A nanobody against proteasome assembly chaperone 3

The target is proteasome assembly chaperone 3 from Digenea.

Target sequence, possibly a single domain: MKFPVTSTTELALLDGDVHIHILKIEFSDHLIISLSENGKLGDLVLSIKQHDPASLTGNPMIVRSVDTRTILGVEKMNSHLLTRQIEQALNTEKTILVSTNLRKDVSFKDAQLICERLTEM

Starting nanobody, numbered sequentially along the chain: EVQLVESGGGLVQPGRSLTLSCAASGFTVRNSLTGWYRQAPGKQRELVALIFAEIPLYADSVKGRFTISRDNAKNSIYLQMNSLRPEDTALYYCAKGNLDATGDNVDDAAYWGQGTQVTVSS

Predicted structure:
């Protein structure tokens, strides 16, 4: 597949009768996802898969962990939770960047709808 | 008023290098999704490179040959183009997405410069 690949869609959330715009830009090694009510990008959270540092004694059971960091904008717990849920749903080796510009926190059920739509995209 | 001014294009032989520059005003490049697009005659405009919070992203066609960078103090974005090929011939545009990570309101439309021509020919 030749990257980048851009796709867009709209999704109606259950909570609050809110329509959001979803933009996905996929690169060979990164995935950018934008979730907004107005087409503007917002706070940016980076998802990083990391090995836990192994001891120098060579523990072979390295457990991958996922870390999330706000790299632009305001630190919000809901943006981090949503980013982690997206990472788990997509289960990709790519580095994920999630931009959110939403008036209110996304409910668990609406987060599931977003993740389902992202997997179909 | 958002403005993007590209420079540095020219006629070069295959295998040579050029550096494109983009001077930005009316917004802060550090807090924005910015990058380079190109349009060859008769083709659709295509993404070349993006830079987002110090993370560079490249189209497959240029990866390994082109390097995007920015200078936050000069509010400028650069594209170093090495190993140029005839298929890189295009009008190159600096662009700003509608991202505003600080929450500042800007016009929703993507912004483009007027472009700088790169021609790679023997």
């Amino acid at each position: 597949m030749k990257f980048p690949v851009t796709s867009t869609t709209e999704l109606a959330l259950l909570d609050g009768d809110v329509h959001i715009h979803i933009l996905k830009i996929e690169f060979s090694d990164h995935l950018i996802i934008s979730l907004s009510e107005n087409g503007k990008l917002g706070d940016l959270v980076l998802s990083i898969k990391q090995h836990d540092p192994a001891s120098l004694t060579g523990n072979p059971m390295i457990v991958r962990s996922v870390d999330t960091r706000t790299i632009l904008g305001v630190e919000k717990m809901n943006s981090h939770l949503l980013t982690r849920q997206i990472e788990q749903a997509l289960n990709t080796e790519k580095t994920i960047l999630v931009s959110t510009n939403l008036r209110k926190d996304v409910s668990f059920k609406d987060a599931q709808l977003i993740c389902e739509r992202l997997t179909e995209m | 008023e958002v403005q993007l001014v590209e420079s540095g294009g020219g006629l070069v032989q295959p295998g040579r290098s050029l550096t494109l520059s983009c001077a930005a005003s009316g917004f802060t490049v550090r807090n924005s999704l910015t990058g380079w697009y190109r349009q060859a005659p008769g083709k659709q405009r295509e993404l070349v490179a993006l830079i987002f919070a110090e993370i560079p992203l490249y189209a497959d066609s240029v990866k390994g040959r082109f390097t995007i960078s920015r200078d936050n103090a000069k509010n400028s974005i650069y594209l170093q183009m090495n190993s140029l090929r005839p298929e890189d011939t295009a009008l190159y545009y600096c662009a700003k997405g509608n991202l505003d990570a600080t929450g500042d309101n800007v016009d929703d439309a993507a912004y483009w410069g007027q472009g700088t021509q790169v021609t790679v020919s023997s």

Every structure and every effect on binding described here is computed rather than measured.

The first design makes the edit A53->L in CDR2 of the binder, and per the model this probably lowers affinity by a large margin. A53 rests against target I71, while leucine reaches both I71 and L72. The added contact does not explain the loss, though the larger side chain may be hard to accommodate. The starting nanobody remains the template, the best design so far and the one to which new edits are made.

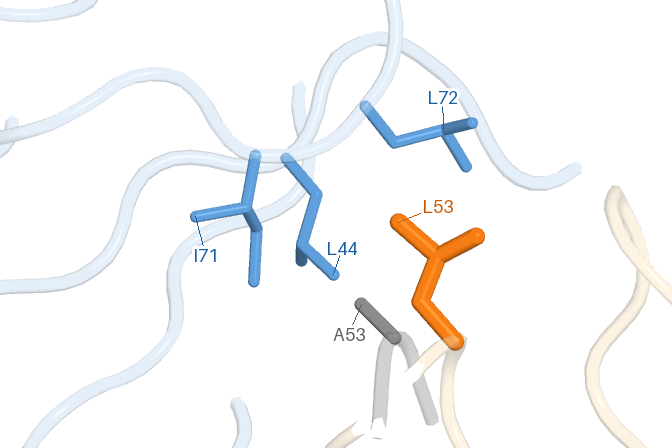
Binder edit A53->L, with the old side chain in gray, the new one in orange and target L44, I71 and L72 in blue. The close-ups each come from a single predicted structure, whose polar contacts are dashed; the text goes by what most predictions agree on, which may be fewer bonds.

For the design pairing L33->Y in CDR1 with L57->R in CDR2, the predicted verdict is a severely impaired binder. In the template, L33 only grazes target L41, whereas L57 sits against target F27, H30 and I32. The variant cannot be placed on the target with confidence. Putting a charge into that largely nonpolar patch is a plausible cause, but the tyrosine may contribute too. Neither edit is kept.

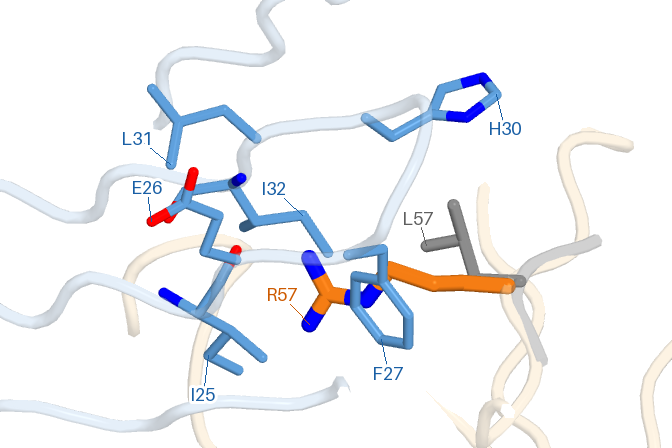
Binder edit L57->R, with target I25, F27, H30 and I32.

Given L99->Y in CDR3, predicted binding stays about level with the template. Leucine lies against target L41, and tyrosine finds no lasting partner, which suggests that this contact contributes little at this stage. The template keeps leucine.

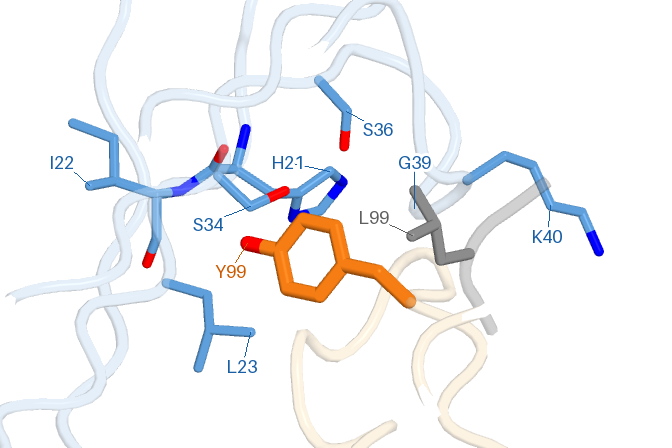
Binder edit L99->Y, with target H21, L23, S34, G39 and K40.

The modelled affinity conferred by L57->W alone trails far behind that of the template. Leucine's fit against target F27, H30 and I32 gives way to a complex with no reliable geometry. Tryptophan is also hydrophobic, so the likely difficulty is the size and rigidity of its double ring. L57 stays in the binder.

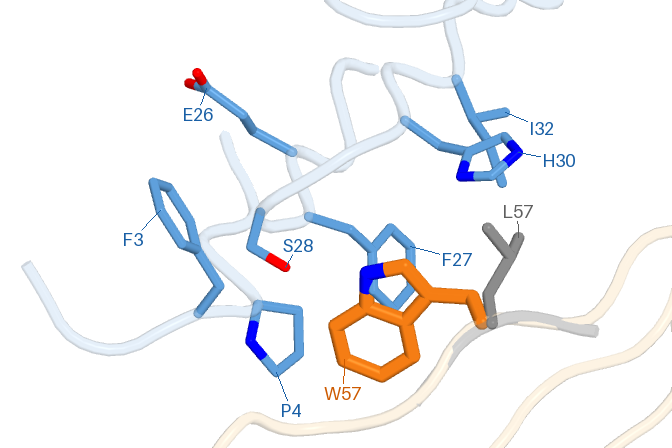
Binder edit L57->W, with target F3, P4, F27, H30 and I32.

The design assessed next carries F52->V in CDR2, and its predicted binding is stronger than the template's. Both side chains meet target L44, so the contacts alone do not account for the gain. Compact valine may supply the same nonpolar contact while fitting more easily in this setting. This design becomes the template.

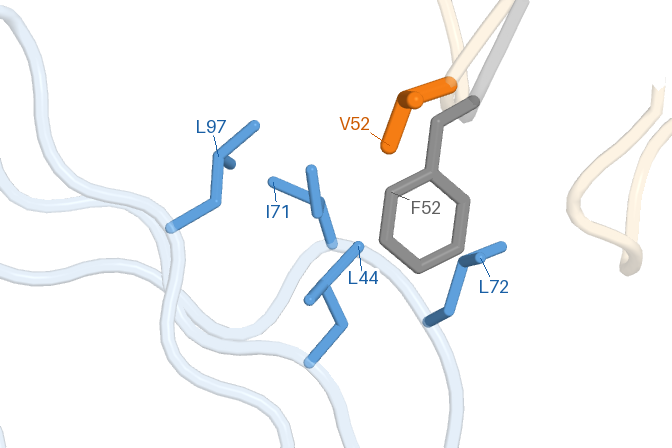
Binder edit F52->V, with target L44, I71, L72 and L97.

Per the model, N31->D in CDR1 together with N98->D in CDR3 probably leaves affinity much as it is. Binder position 31 stays peripheral, brushing target L72 before and both L41 and L72 afterwards. N98 has no stable partner, but D98 lies against the oppositely charged target K40, and binder L99 picks up target L23. Charge pairs exposed to water often yield little net energy, which may apply here. The template is unchanged.

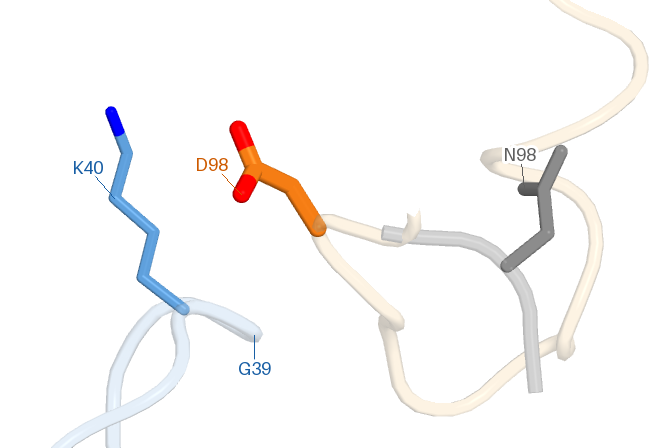
Binder edit N98->D, with target G39 and K40.

For A109->L in CDR3, the computed verdict is an equivalent binder. Neither alanine nor leucine holds a contact with the target, so the extra hydrophobic surface presumably has nothing to be buried against. The edit is set aside.

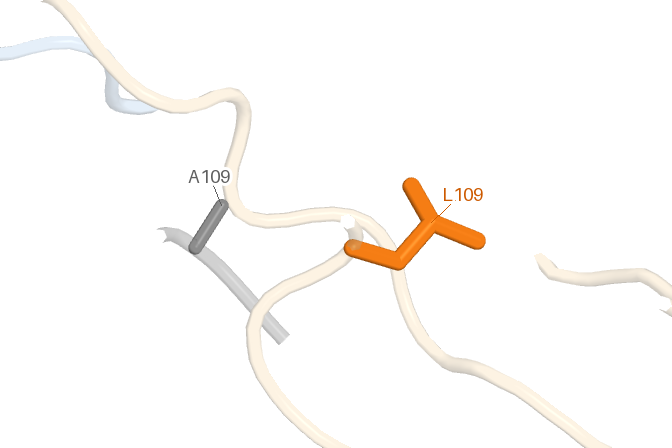
Binder edit A109->L, with no target residue near enough to be drawn.

With V52->Y in CDR2 and G97->M in CDR3, binding is expected to stay roughly level. Where valine meets only target L44, tyrosine adds target I32 and L41 and a hydrogen bond to target S99. Glycine skims target L41, while methionine settles against target L23. The binder also shifts: its L50 gains target I25, its L99 gains target G39, and its D60 forms a hydrogen bond to target S28. In exchange, binder L33, L47 and D60 lose their packing against target L41, F27 and F3, respectively. Gains and losses appear to cancel, and neither edit is carried forward.

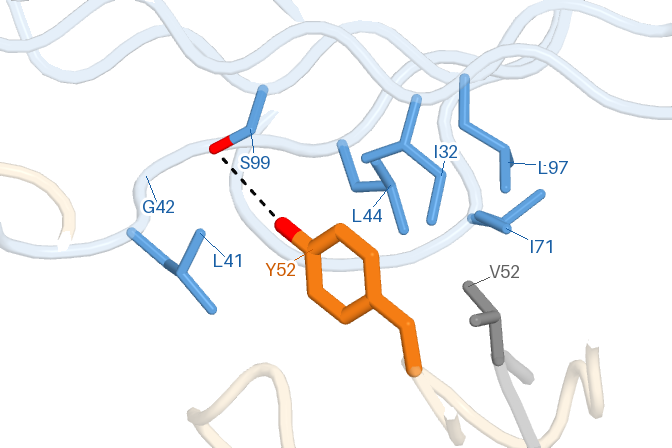
Binder edit V52->Y, with target I32, L41, L44 and S99.

The predicted affinity conferred by Y58->V in CDR2 and L99->Y in CDR3 about equals that of the template. Either residue at binder position 58 makes only glancing contact with target F27. L99, which in this template lies on target I25, gives way to a tyrosine spanning target L23, S34 and G39. The binder moves and its L47 loses target F27, perhaps offsetting the ring's wider reach. The template stands.

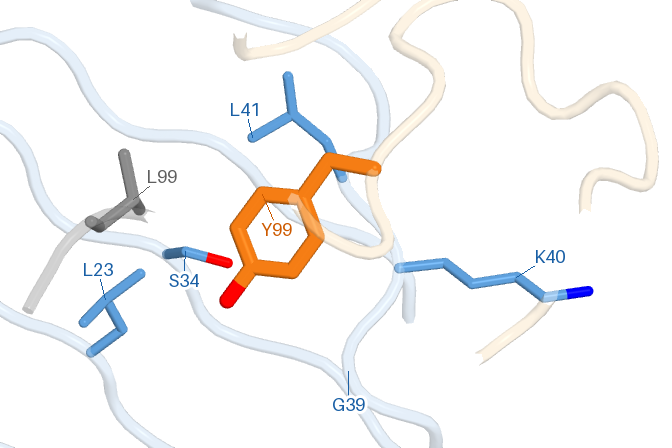
Binder edit L99->Y, with target L23, S34, G39, K40 and L41.

Another design combines V52->D in CDR2 with A101->Y in CDR3, and its modelled binding is far weaker than the template's. V52 sits against target L44, A101 has no settled contact, and the variant yields no trustworthy bound structure. A carboxylate beside leucine would shed water without gaining a polar partner, making aspartate the likelier culprit, although the pairing leaves this unproven. Both edits are dropped.

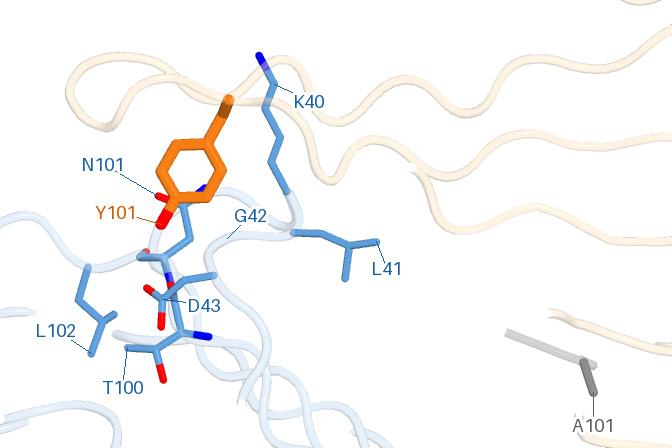
Binder edit A101->Y, with target K40, L41, G42 and D43.

Per the model, G97->F and G103->S, both in CDR3, probably boost affinity. G97 scarcely reaches target L41, whereas phenylalanine lays its ring against target I25. G103 has no regular partner, and serine just reaches target T8. As the binder shifts, its L50 gains target I25, its L99 gains target G39, and its D60 forms a hydrogen bond to target S28. Packing is lost between binder L33 and target L41, and between binder D60 and target F3. Covering the nonpolar I25 may help, as may replacing two flexible glycines, but the credit belongs to the pair. This design becomes the template.

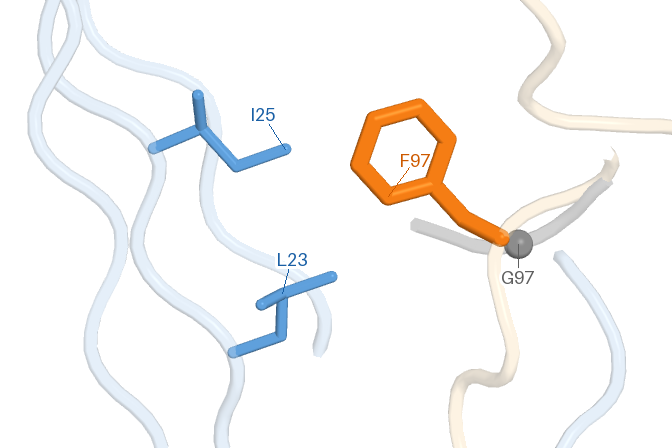
Binder edit G97->F, with target L23 and I25.

For L50->R in CDR2 with D104->S in CDR3, the predicted verdict is a greatly impaired binder. In the template, L50 covers target I25 and F27, and D104 forms hydrogen bonds to both the backbone and the side chain of target T8. No dependable arrangement emerges for the variant. Arginine brings charge to a hydrophobic surface, and serine is shorter than aspartate and lacks its carboxylate, so either could be responsible. Neither is retained.

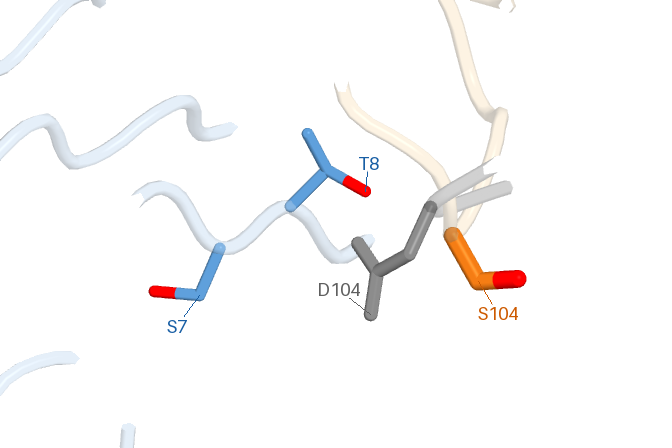
Binder edit D104->S, with target S7 and T8.

Given L57->M in CDR2 and D100->Y in CDR3, computed binding holds about steady. Methionine preserves leucine's contacts with target F27, H30 and I32 and adds target L97. Flexible, nonpolar and close to leucine in volume, it seems to fit where arginine and tryptophan do not. Tyrosine keeps aspartate's contacts with target H21 and G39 and adds target N38, but gives up a hydrogen bond to the G39 backbone. Binder D60 also regains its packing against target F3. The template stays as it is.

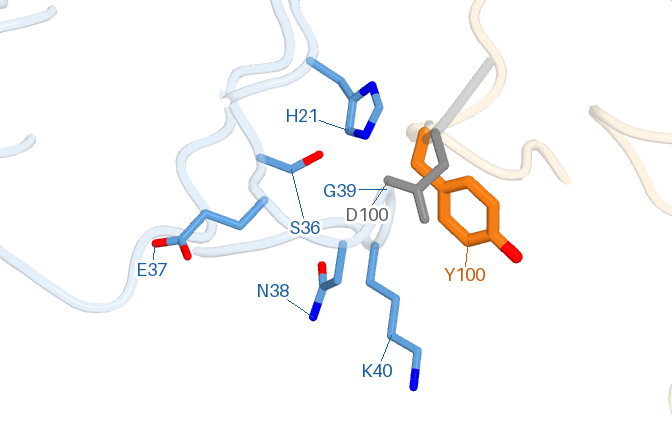
Binder edit D100->Y, with target H21, N38 and G39.

The expected affinity conferred by L99->V and D104->E, both in CDR3, trails that of the template. L99 now lies along target G39, K40 and L41. Valine trades L41 for target L23 and makes a main-chain hydrogen bond with G39, while binder D100 loses its own bond to that residue. Glutamate keeps the charge of D104 but loses the hydrogen bonds to target T8, suggesting that they depend on side-chain length. Either edit could carry the cost, and both are discarded.

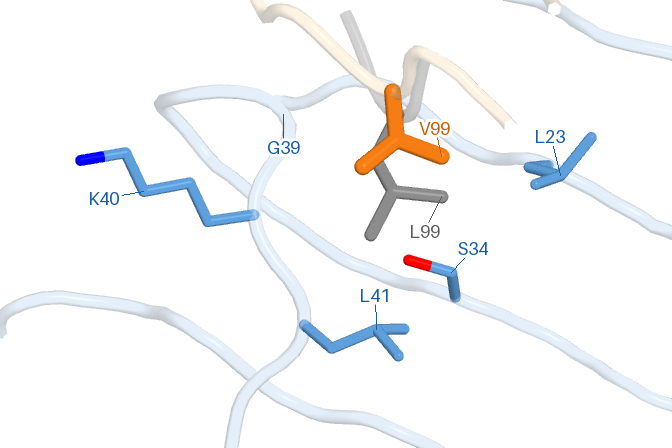
Binder edit L99->V, with target L23, G39, K40 and L41.

The next design bears D100->E and T102->V in CDR3, and its predicted binding is on par with the template's. Glutamate, like tyrosine before it, touches target H21, N38 and G39 without aspartate's hydrogen bond to the G39 backbone. Threonine only brushes target E10 and H21, while valine sits more firmly against E10. Modest gains in packing may balance the missing bond. Neither edit is adopted here.

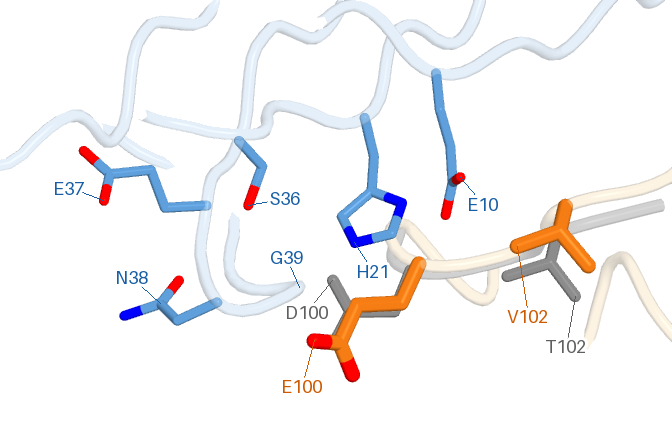
Binder edits D100->E and T102->V, with target E10, H21, N38 and G39.

Per the model, L33->M in CDR1 combined with T102->V in CDR3 probably raises affinity. L33 hovers at the edge of target L23, I25 and L41, whereas the longer, unbranched methionine reaches target I32. Valine again firms up the contact with target E10. Binder V52 gains target L41, and binder L50 loses target I25. Since T102->V brings no gain alongside D100->E, methionine is the more likely source of the improvement, though neither edit is tested alone. Both enter the template.

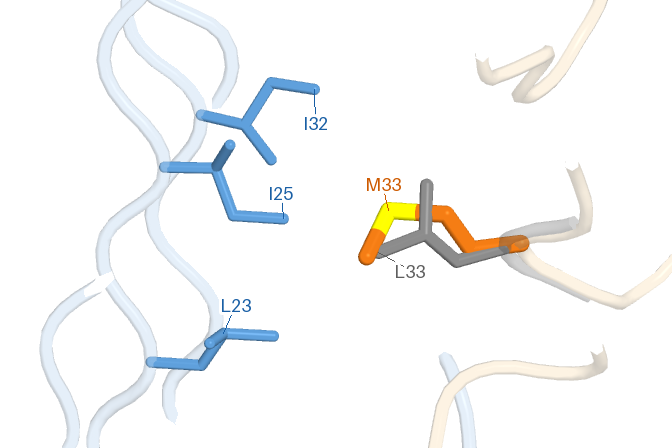
Binder edit L33->M, with target L23, I25 and I32.

For S32->N in CDR1, the modelled verdict is a comparable binder. Serine and asparagine each graze target L41, and exchanging small polar residues at the rim appears to matter little. The template keeps serine.

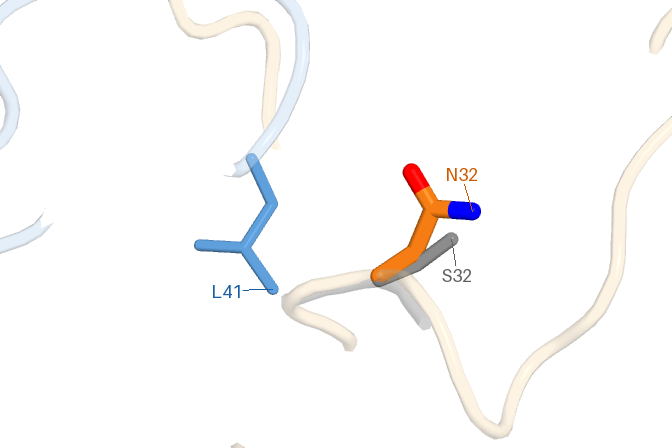
Binder edit S32->N, with target L41.

Given L99->I in CDR3, predicted binding drops. Isoleucine retains leucine's contacts with target G39, K40 and L41, adding target S34 and a main-chain hydrogen bond with G39. Farther away, binder L47 gains target F27, but binder V52 loses target L41 and binder I55 loses target I71. Isoleucine, like valine, branches next to the backbone, and this may reseat the loop at the expense of CDR2 packing. The edit is not kept.

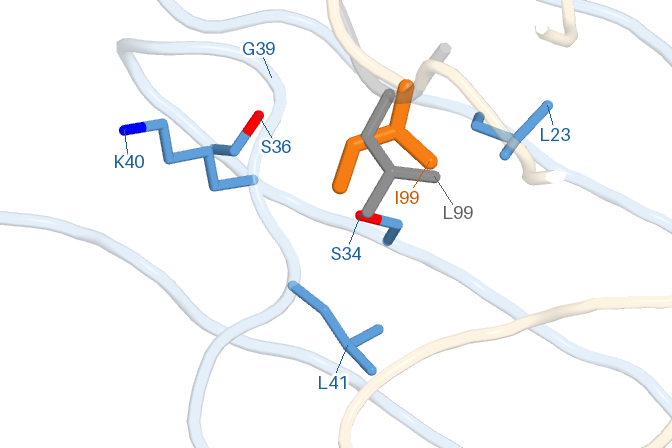
Binder edit L99->I, with target S34, G39, K40 and L41.

The best design overall carries L33->M, F52->V, G97->F, T102->V and G103->S. It is predicted to bind far better than the starting nanobody, and its interface is modelled with confidence.

Final sequence: EVQLVESGGGLVQPGRSLTLSCAASGFTVRNSMTGWYRQAPGKQRELVALIVAEIPLYADSVKGRFTISRDNAKNSIYLQMNSLRPEDTALYYCAKFNLDAVSDNVDDAAYWGQGTQVTVSS

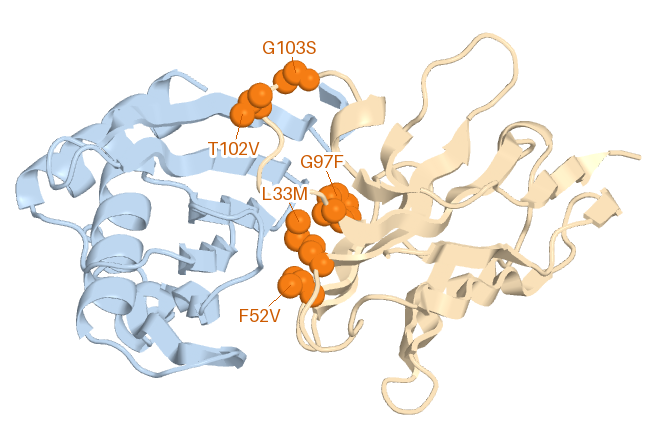
The whole final complex, with the target in pale blue, the binder in pale orange and the side chains that differ from the start as orange spheres.

Against this target, the predictions favor a hydrophobic core of well-matched side chains laid across the target's strands. CDR2 supplies much of it: L50 and L57 share target F27 and I32, V52 meets target L41 and L44, and A53 and I55 meet target I71. Binder position 53 does better with alanine than leucine, position 52 with valine than phenylalanine, and position 57 accepts leucine or, apparently, methionine. Binder M33 and F97, each introduced as half of a favorable pair, add nonpolar cover over target I32 and I25.

Around this core, the favored design has polar anchors. Framework D60 forms hydrogen bonds with target F3 and S28, and framework K63 makes a salt bridge with target D29, though neither is tested by an edit. In CDR3, aspartate at 104 has the geometry to bond with target T8, and leucine at 99 follows the target loop from G39 to L41. Binder position 100 appears more tolerant, as do the peripheral positions 31, 32, 58 and 109.

The predictions argue against a larger residue at binder position 53, a bulky ring at 57 and branching next to the backbone at 99. On the evidence of paired edits, they also disfavor charge at 50, 52 or 57 and replacement of D104. A side chain that touches more of the target is not favored for that alone, especially when packing elsewhere in the interface gives way.